# Reading a nanobody's interface with Hsp20

The starting design is a nanobody modelled against the heat shock protein Hsp20 from Halobacteroidaceae, possibly just one domain of it.

Target: MANNFNLQNRQGNHSTGIANYNQPNYVSPQVDVVEDDRAVHYIYELPGVNLESLNVELSQESIFIEANIDSAVQNQMNFLHQERRKGAFFRKMSLPTNVDNNNAEANFTHGLLKVTFPKTNNF

Starting nanobody: QVQLQESGGGLVQAGGSLRLSCAASGSISRNGQMGWYRQAPGKQREFVAISILNIAELAGSVKGRFTISRDNAKNTVYLQMNSLEPEDTAVYYCNVGDSRQRYWGQGTQVTVSA

This is the structural model for those sequences.
């Protein structure tokens, strides 16, 4: 059996080898981006995520989301039908230039992650 | 490199309260996770609470009794533990980081006597 190599590192690209054959499936979450008078909101569909695995990373130009999908299946259960997404949600998107990403806030409810970026002051 | 120091543990009677603190030294991402895990002797480490940006999530077994908060200016996360039960006895570990790096503290003992 082939040796496992490091998985794609969430902490950036380490030059530690080829991704192992147990590489997780990545699913791009659906997202709405909406704007009101004061803010821009990114609303991600993240149903069934293991919230302790949720990563939200902000740079000056982008937002990165990653979260593991909880199977909700214990070892003693057997699938009779299986169609849920597996693995992890992963998505990187650009941020608008008119937002203050240092003061972003987030809310997670009903399987939706809403990340809110206040707009910058009037110019 | 990030170093973590937990504090606030100790011995308390059932029904009592403790507040744990975890101060991070070094540079951490402002959008990184900060959280608490615990491990009783002979058991696997288990999730207690996490803070992601301003989102707080707690394990079901501690909801309503524990709260998590953070002070980003001080790089410090807090766990307020109320209505403590003997089953809460464990070493409590602070965990901080993001998708790139995660750091664990050395742990602080919490002992709840009947």
């Amino acid at each position: 059996m082939a040796n496992n190599f490091n998985l794609q590192n969430r902490q950036g690209n380490h030059s530690t080898g080829i991704a192992n054959y147990n590489q997780p499936n990545y699913v791009s979450p659906q997202v709405d981006v909406v704007e009101d008078d004061r803010a821009v909101h990114y609303i991600y569909e993240l149903p069934g995520v293991n919230l302790e695995s949720l990563n939200v990373e902000l740079s000056q130009e982008s937002i990165f989301i990653e979260a593991n999908i909880d199977s909700a299946v214990q070892n003693q259960m057997n699938f009779l039908h299986q169609e849920r997404r597996k693995g992890a949600f992963f998505r990187k998107m650009s941020l608008p230039t008119n937002v203050d990403n240092n003061n972003a806030e987030a809310n997670f409810t009903h399987g939706l992650l809403k990340v809110t970026f206040p707009k910058t002051n009037n110019f | 490199q990030v170093q973590l120091q937990e504090s606030g543990g100790g011995l308390v009677q059932a029904g009592g309260s403790l507040r744990l603190s975890c101060a991070a030294s070094g540079s951490i991402s402002r959008n990184g996770q900060m959280g608490w895990y615990r491990q009783a002797p002979g058991k696997q480490r288990e999730f207690v609470a996490i803070s992601i940006l301003n989102i707080a999530e707690l394990a079901g077994s501690v909801k309503g009794r524990f709260t998590i908060s953070r002070d980003n200016a001080k790089n410090t996360v807090y766990l307020q533990m109320n209505s403590l039960e003997p089953e809460d006895t464990a070493v409590y570990y602070c965990n901080v980081g993001d998708s790139r790096q995660r750091y664990w503290g050395q742990g602080t003992q919490v002992t709840v006597s009947a």

Numbering is sequential along each chain, without an antibody scheme. The binder's CDR2 lies against target L54, V56 and the E105–F108 strand. CDR1 reaches target E52, L54 and E57, CDR3 also meets E57, and framework F47 rests on E52.

All structures here are computer models, and binding effects are predicted by evaluating them rather than measured. Each step makes replacements in the binder and is compared with the template, the best design so far.

## Step 1: S99R

S99 in CDR3 hydrogen-bonds to target E57 through both side chain and backbone. How does arginine compare?

It is predicted to be harmless, no more, and the template stays. R99 keeps the backbone bond and leans on target E57 and F64, perhaps offsetting the lost side-chain bond.

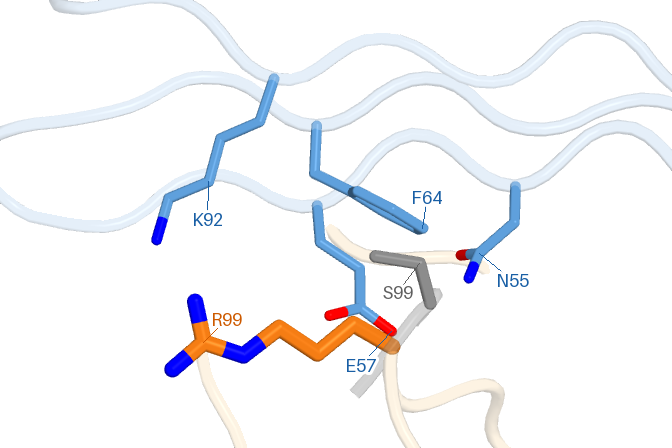
S99R near target E57 and F64, with the old binder overlaid on the new pose; old side chains are gray, new ones orange and target residues blue. In every panel, a dashed line is a polar contact in that particular model; the text follows the consensus of the predictions, so the two can differ.

## Step 2: I55L

I55 in CDR2 sits against target A106, N107 and F108. What does its isomer do?

Leucine is predicted to bind more tightly and enters the template. It touches target A106 and N107; the contacts alone do not explain the gain.

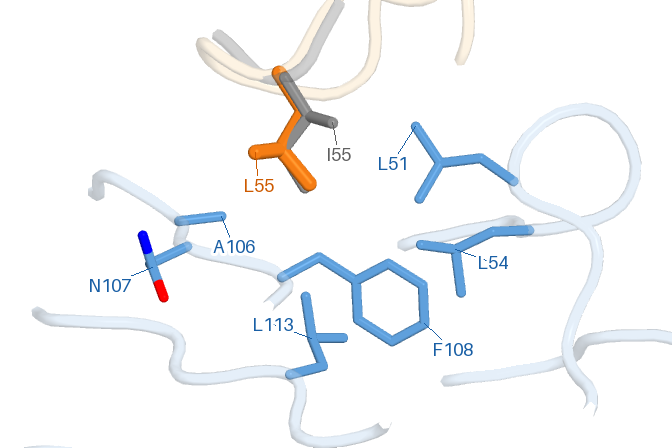
I55L beside target A106, N107 and F108.

## Step 3: Q33E/D98V

Q33 in CDR1 hydrogen-bonds to the backbone of target E52 and L54, while D98 in CDR3 lies against the similarly charged target E57. What follows from changing both?

A large predicted loss follows, with no reliable pose, and the pair is dropped. Glutamate cannot donate hydrogen bonds as glutamine does, a plausible cause, though valine may contribute.

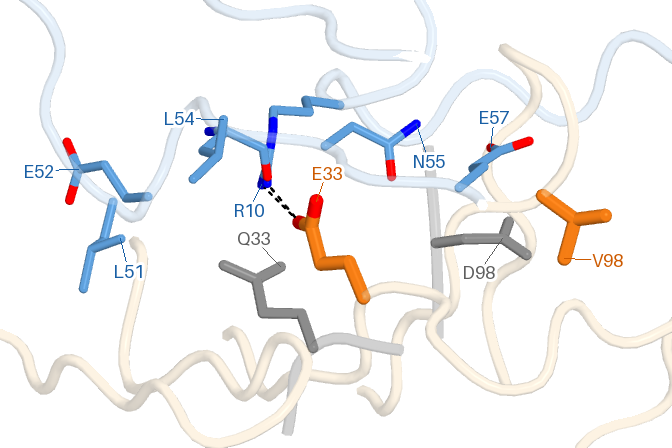
Q33E/D98V near target E52, L54 and E57.

## Step 4: L53Q

L53 in CDR2 contacts target V56 and A106. How does a polar side chain fare there?

It is predicted to be very harmful, so leucine stays. The model finds no dependable placement, probably because an amide suits this nonpolar patch poorly.

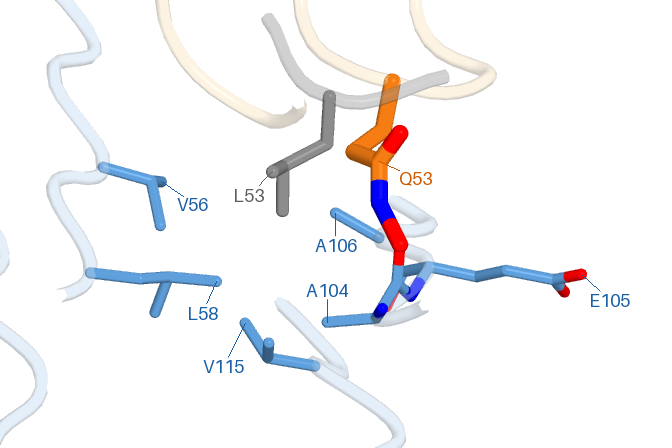
L53Q among target V56, A106 and V115.

## Step 5: I50L/S99K

I50 in CDR2 rests on target E52; S99 bonds to target E57 and touches F64. What do leucine and lysine bring?

Predicted affinity is higher, and both are adopted. L50 still meets target E52, and K99 keeps only the backbone bond. The pose shifts, bringing binder R100 onto target F64 and F90, which may explain the gain without singling out either replacement.

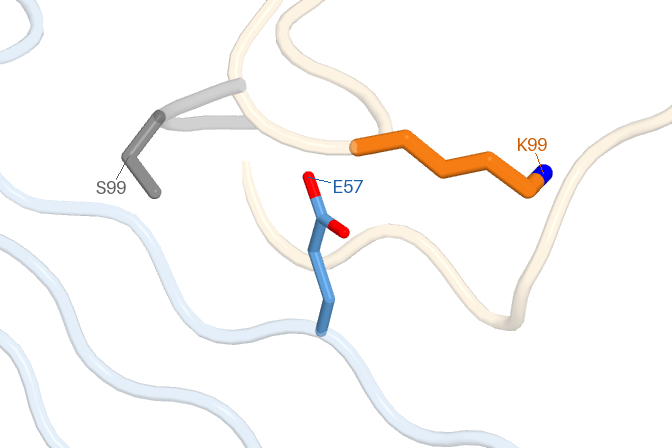
S99K at target E57, with the old binder overlaid on the new pose.

## Step 6: G32D/Q101K

G32 in CDR1 grazes target N55, V56 and E57, and binder Q101 in CDR3 has no lasting contact. What happens when both become charged?

The variant is predicted to bind far more weakly, lacks a convincing pose and is discarded. Aspartate may crowd the strand or repel target E57, but lysine is not cleared.

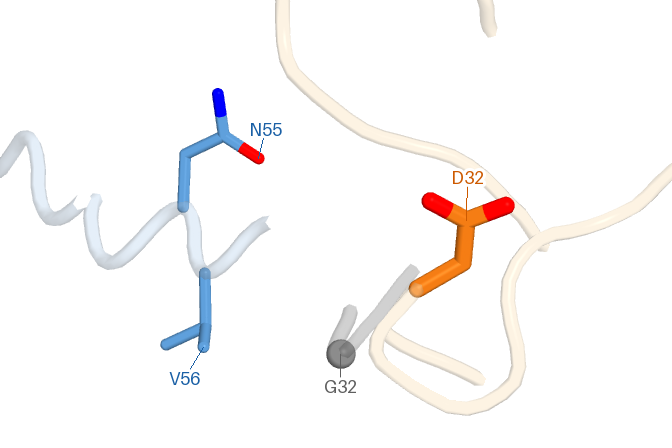
G32D beside target N55 and V56.

## Step 7: R100P

R100 in CDR3 lies across target F64 and F90. What does proline do here?

It is expected to hurt badly, and arginine remains. No trustworthy pose emerges. Proline likely lacks the reach to cover those rings, and it also constrains the loop.

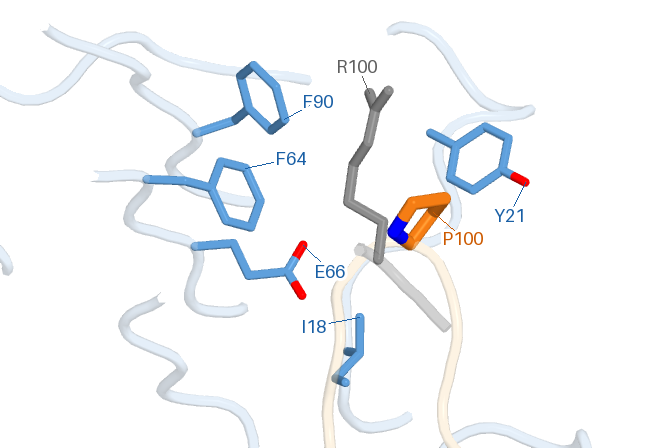
R100P near target F64, E66 and F90, with the variant overlaid on the earlier pose.

## Step 8: L53E/R100V

Binder L53 touches target A106, and binder R100 meets target F64 and F90. How do glutamate and valine compare?

The predicted loss is large, the placement is uncertain, and neither is kept. Charge on a nonpolar patch and a shortened side chain at 100 could each be responsible.

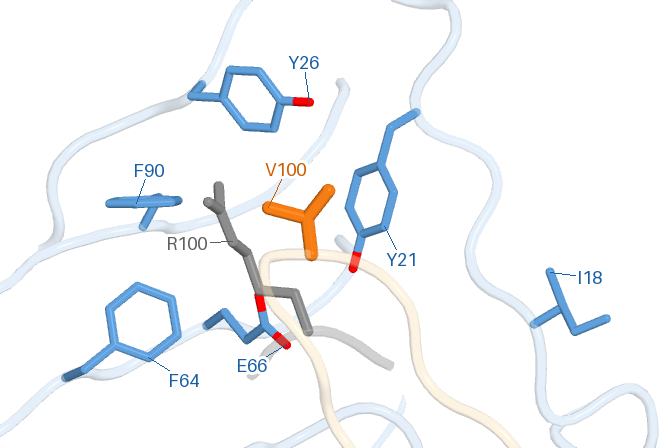
R100V near target F64, E66 and F90.

## Step 9: I52L/D98Y

Binder I52 contacts target L54 and V56. Binder D98 makes a backbone bond to target E57, with their negative charges close. What is the combined effect?

The pair is predicted to be helpful and joins the template. L52 adds contact with target N55, while Y98 only brushes N55 and E57. Better packing, relieved repulsion or both may account for it.

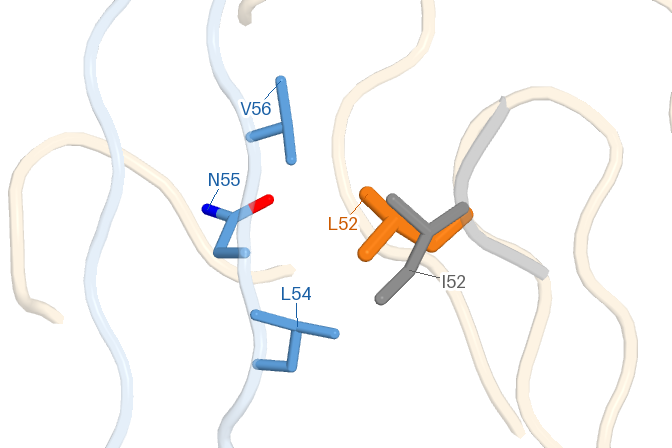
I52L against target L54, N55 and V56.

## Step 10: N31Q/G97I

N31 in CDR1 now skims target V56, N101 and N102, and G97 in CDR3 skims target N55 and E57. What do larger side chains do?

They bring a predicted gain and are carried forward. In a shifted pose, Q31 hydrogen-bonds to the backbone of target N101, I97 meets target N55, and binder Q101 reaches target H14. Either may be bridging a gap.

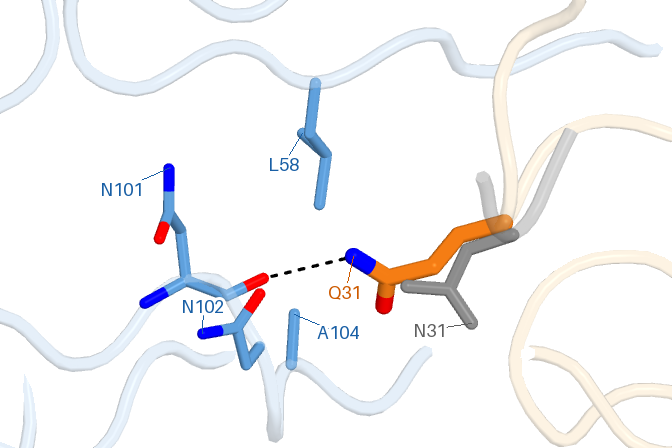
N31Q near target N101 and N102, with the old binder overlaid on the new pose.

## Step 11: Y103G

Y103 in CDR3 makes only glancing contact with target G12. Does removing its ring matter?

Predicted affinity is lower, so tyrosine stays. Glycine holds no contact, the pose moves, and binder Q101 leaves target H14. The ring may support the loop's shape.

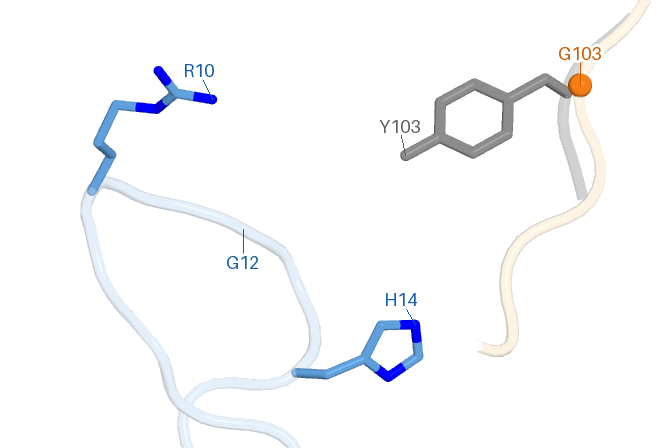
Y103G near target R10, G12 and H14.

## Step 12: N54G

Binder N54 touches target E105 and hydrogen-bonds to the backbone of target A106. What happens without its side chain?

Glycine is expected to help and enters the template. It hardly touches the target, but the pose shifts and binder L53 gains a backbone-to-backbone bond with target A106. Glycine may let CDR2 settle against that strand.

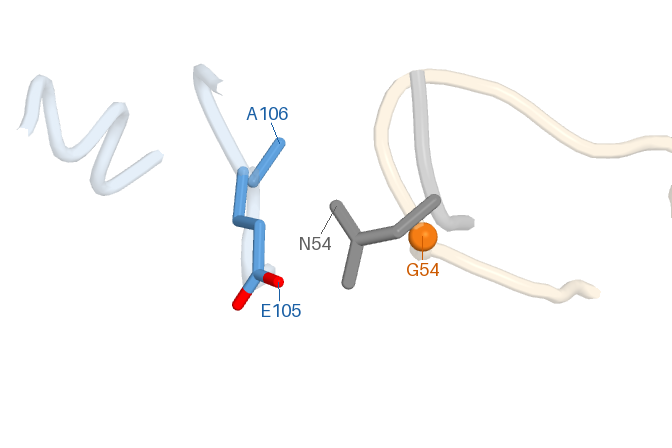
N54G beside target E105 and A106.

## Step 13: L53V/R102K

Binder L53 covers target V56 and A104–A106, and R102 in CDR3 bonds to the backbone of target E52. How do these conservative replacements fare?

They are predicted to be very harmful and are set aside. V53 keeps leucine's contacts, but K102 loses the bond and binder L50 leaves target E52. This points toward position 102, though valine may also fill its space less well.

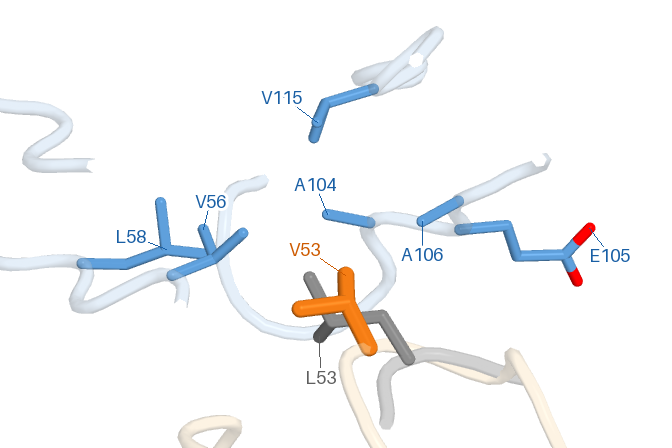
L53V among target V56, A104, E105 and A106.

## Step 14: L50A/R102I

Binder L50 rests on target E52, whose backbone bonds to binder R102. What do alanine and isoleucine do?

Predicted affinity falls steeply, no credible pose is found, and the template stands. Alanine offers less surface and isoleucine's side chain cannot hydrogen-bond, so both may loosen the hold on target E52.

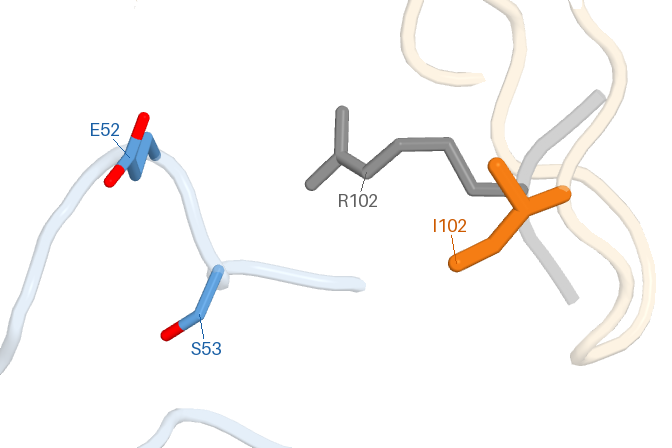
R102I near target E52 and S53, with the variant overlaid on the earlier pose.

## Step 15: G54F

Binder G54 just brushes target A106. How does an aromatic ring compare?

It is predicted to bind more weakly, so glycine remains. F54 meets target E105, but binder L50 leaves target E52 and binder R100 loses its backbone bond to target E57. Bulk here probably disturbs the wider fit.

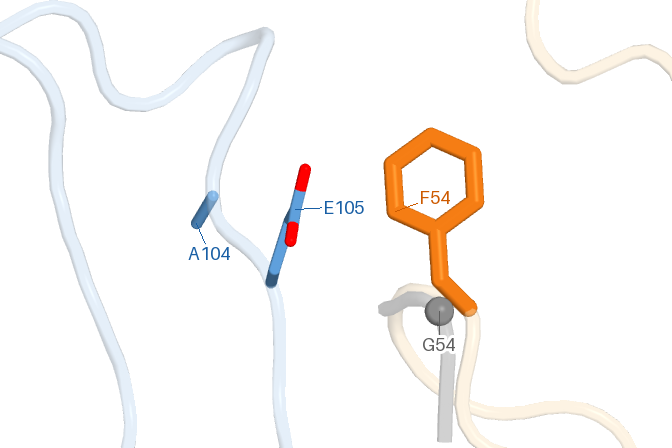
G54F beside target A104 and E105.

## Step 16: L55M/R102D

Binder L55 lies along target A106–F108, and binder R102 bonds to the backbone of target E52. What follows from methionine and a charge reversal?

The result is a large predicted loss, and both are rejected. M55 misses target A106, and D102 forms a salt bridge with target R10 instead. In the shifted pose, framework Y37 loses its bond to target E52. Disruption around E52 may matter, but the replacements are not separated.

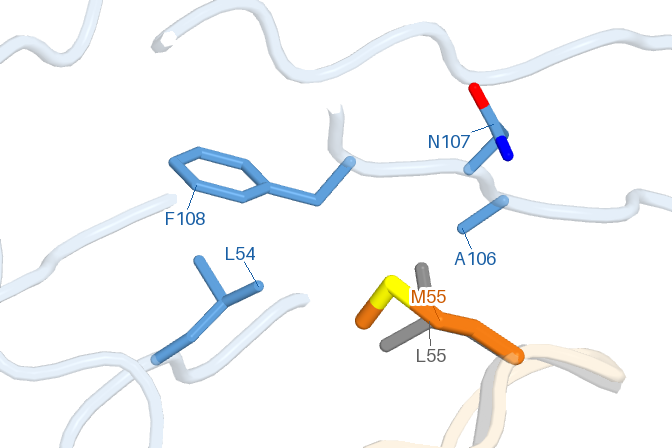
L55M along target A106, N107 and F108, with the old binder overlaid on the new pose.

## Step 17: L52F

Binder L52 sits on target L54 and V56. What does a larger hydrophobic side chain do?

It is expected to hurt, and leucine is retained. F52 touches the same residues, so the contacts give no clear reason; the rigid ring may fit less comfortably.

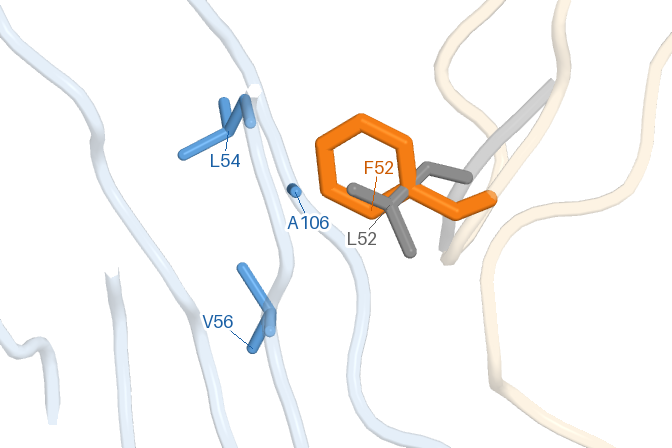
L52F against target L54 and V56.

## The resulting design

The best design, from step 12, carries N31Q/I50L/I52L/N54G/I55L/G97I/D98Y/S99K. It has a confidently modelled interface and is predicted to bind far more tightly than the start.

Final nanobody: QVQLQESGGGLVQAGGSLRLSCAASGSISRQGQMGWYRQAPGKQREFVALSLLGLAELAGSVKGRFTISRDNAKNTVYLQMNSLEPEDTAVYYCNVIYKRQRYWGQGTQVTVSA

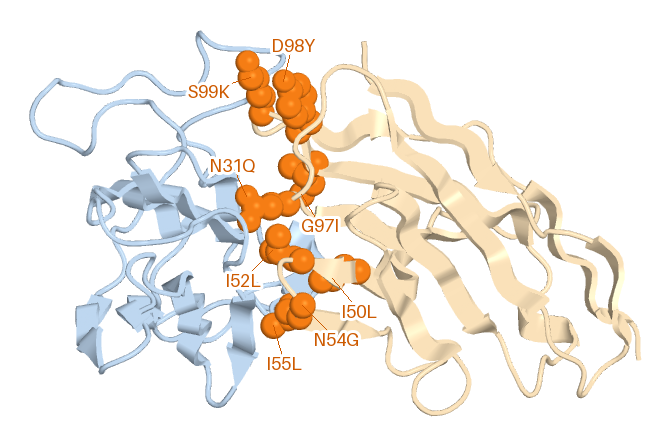
The final complex, with the target pale blue, the binder pale orange and side chains that differ from the start as orange spheres.

## What this target wants

The predictions favor leucines at binder 52, 53 and 55, covering target L54, V56 and A104–F108, with glycine at binder 54 apparently allowing backbone pairing with target A106. They disfavor a polar side chain at binder 53 and aromatic bulk at 52 or 54.

Around target E52, they favor hydrogen-bond donors at binder Q33, Y37 and R102, with packing from F47 and L50. Binder Q31 reaches the backbone of target N101 and I97 covers target N55, though much of this evidence comes from paired replacements.

Target E57 bonds to the backbones of binder K99 and R100. The long, positive R100 side chain spans target F64 and F90 and forms a salt bridge with target E66. The predictions argue against shortening it or stripping binder Y103, and, less certainly, against replacing binder R102 or placing acidic residues at binder 32, 33 or 98.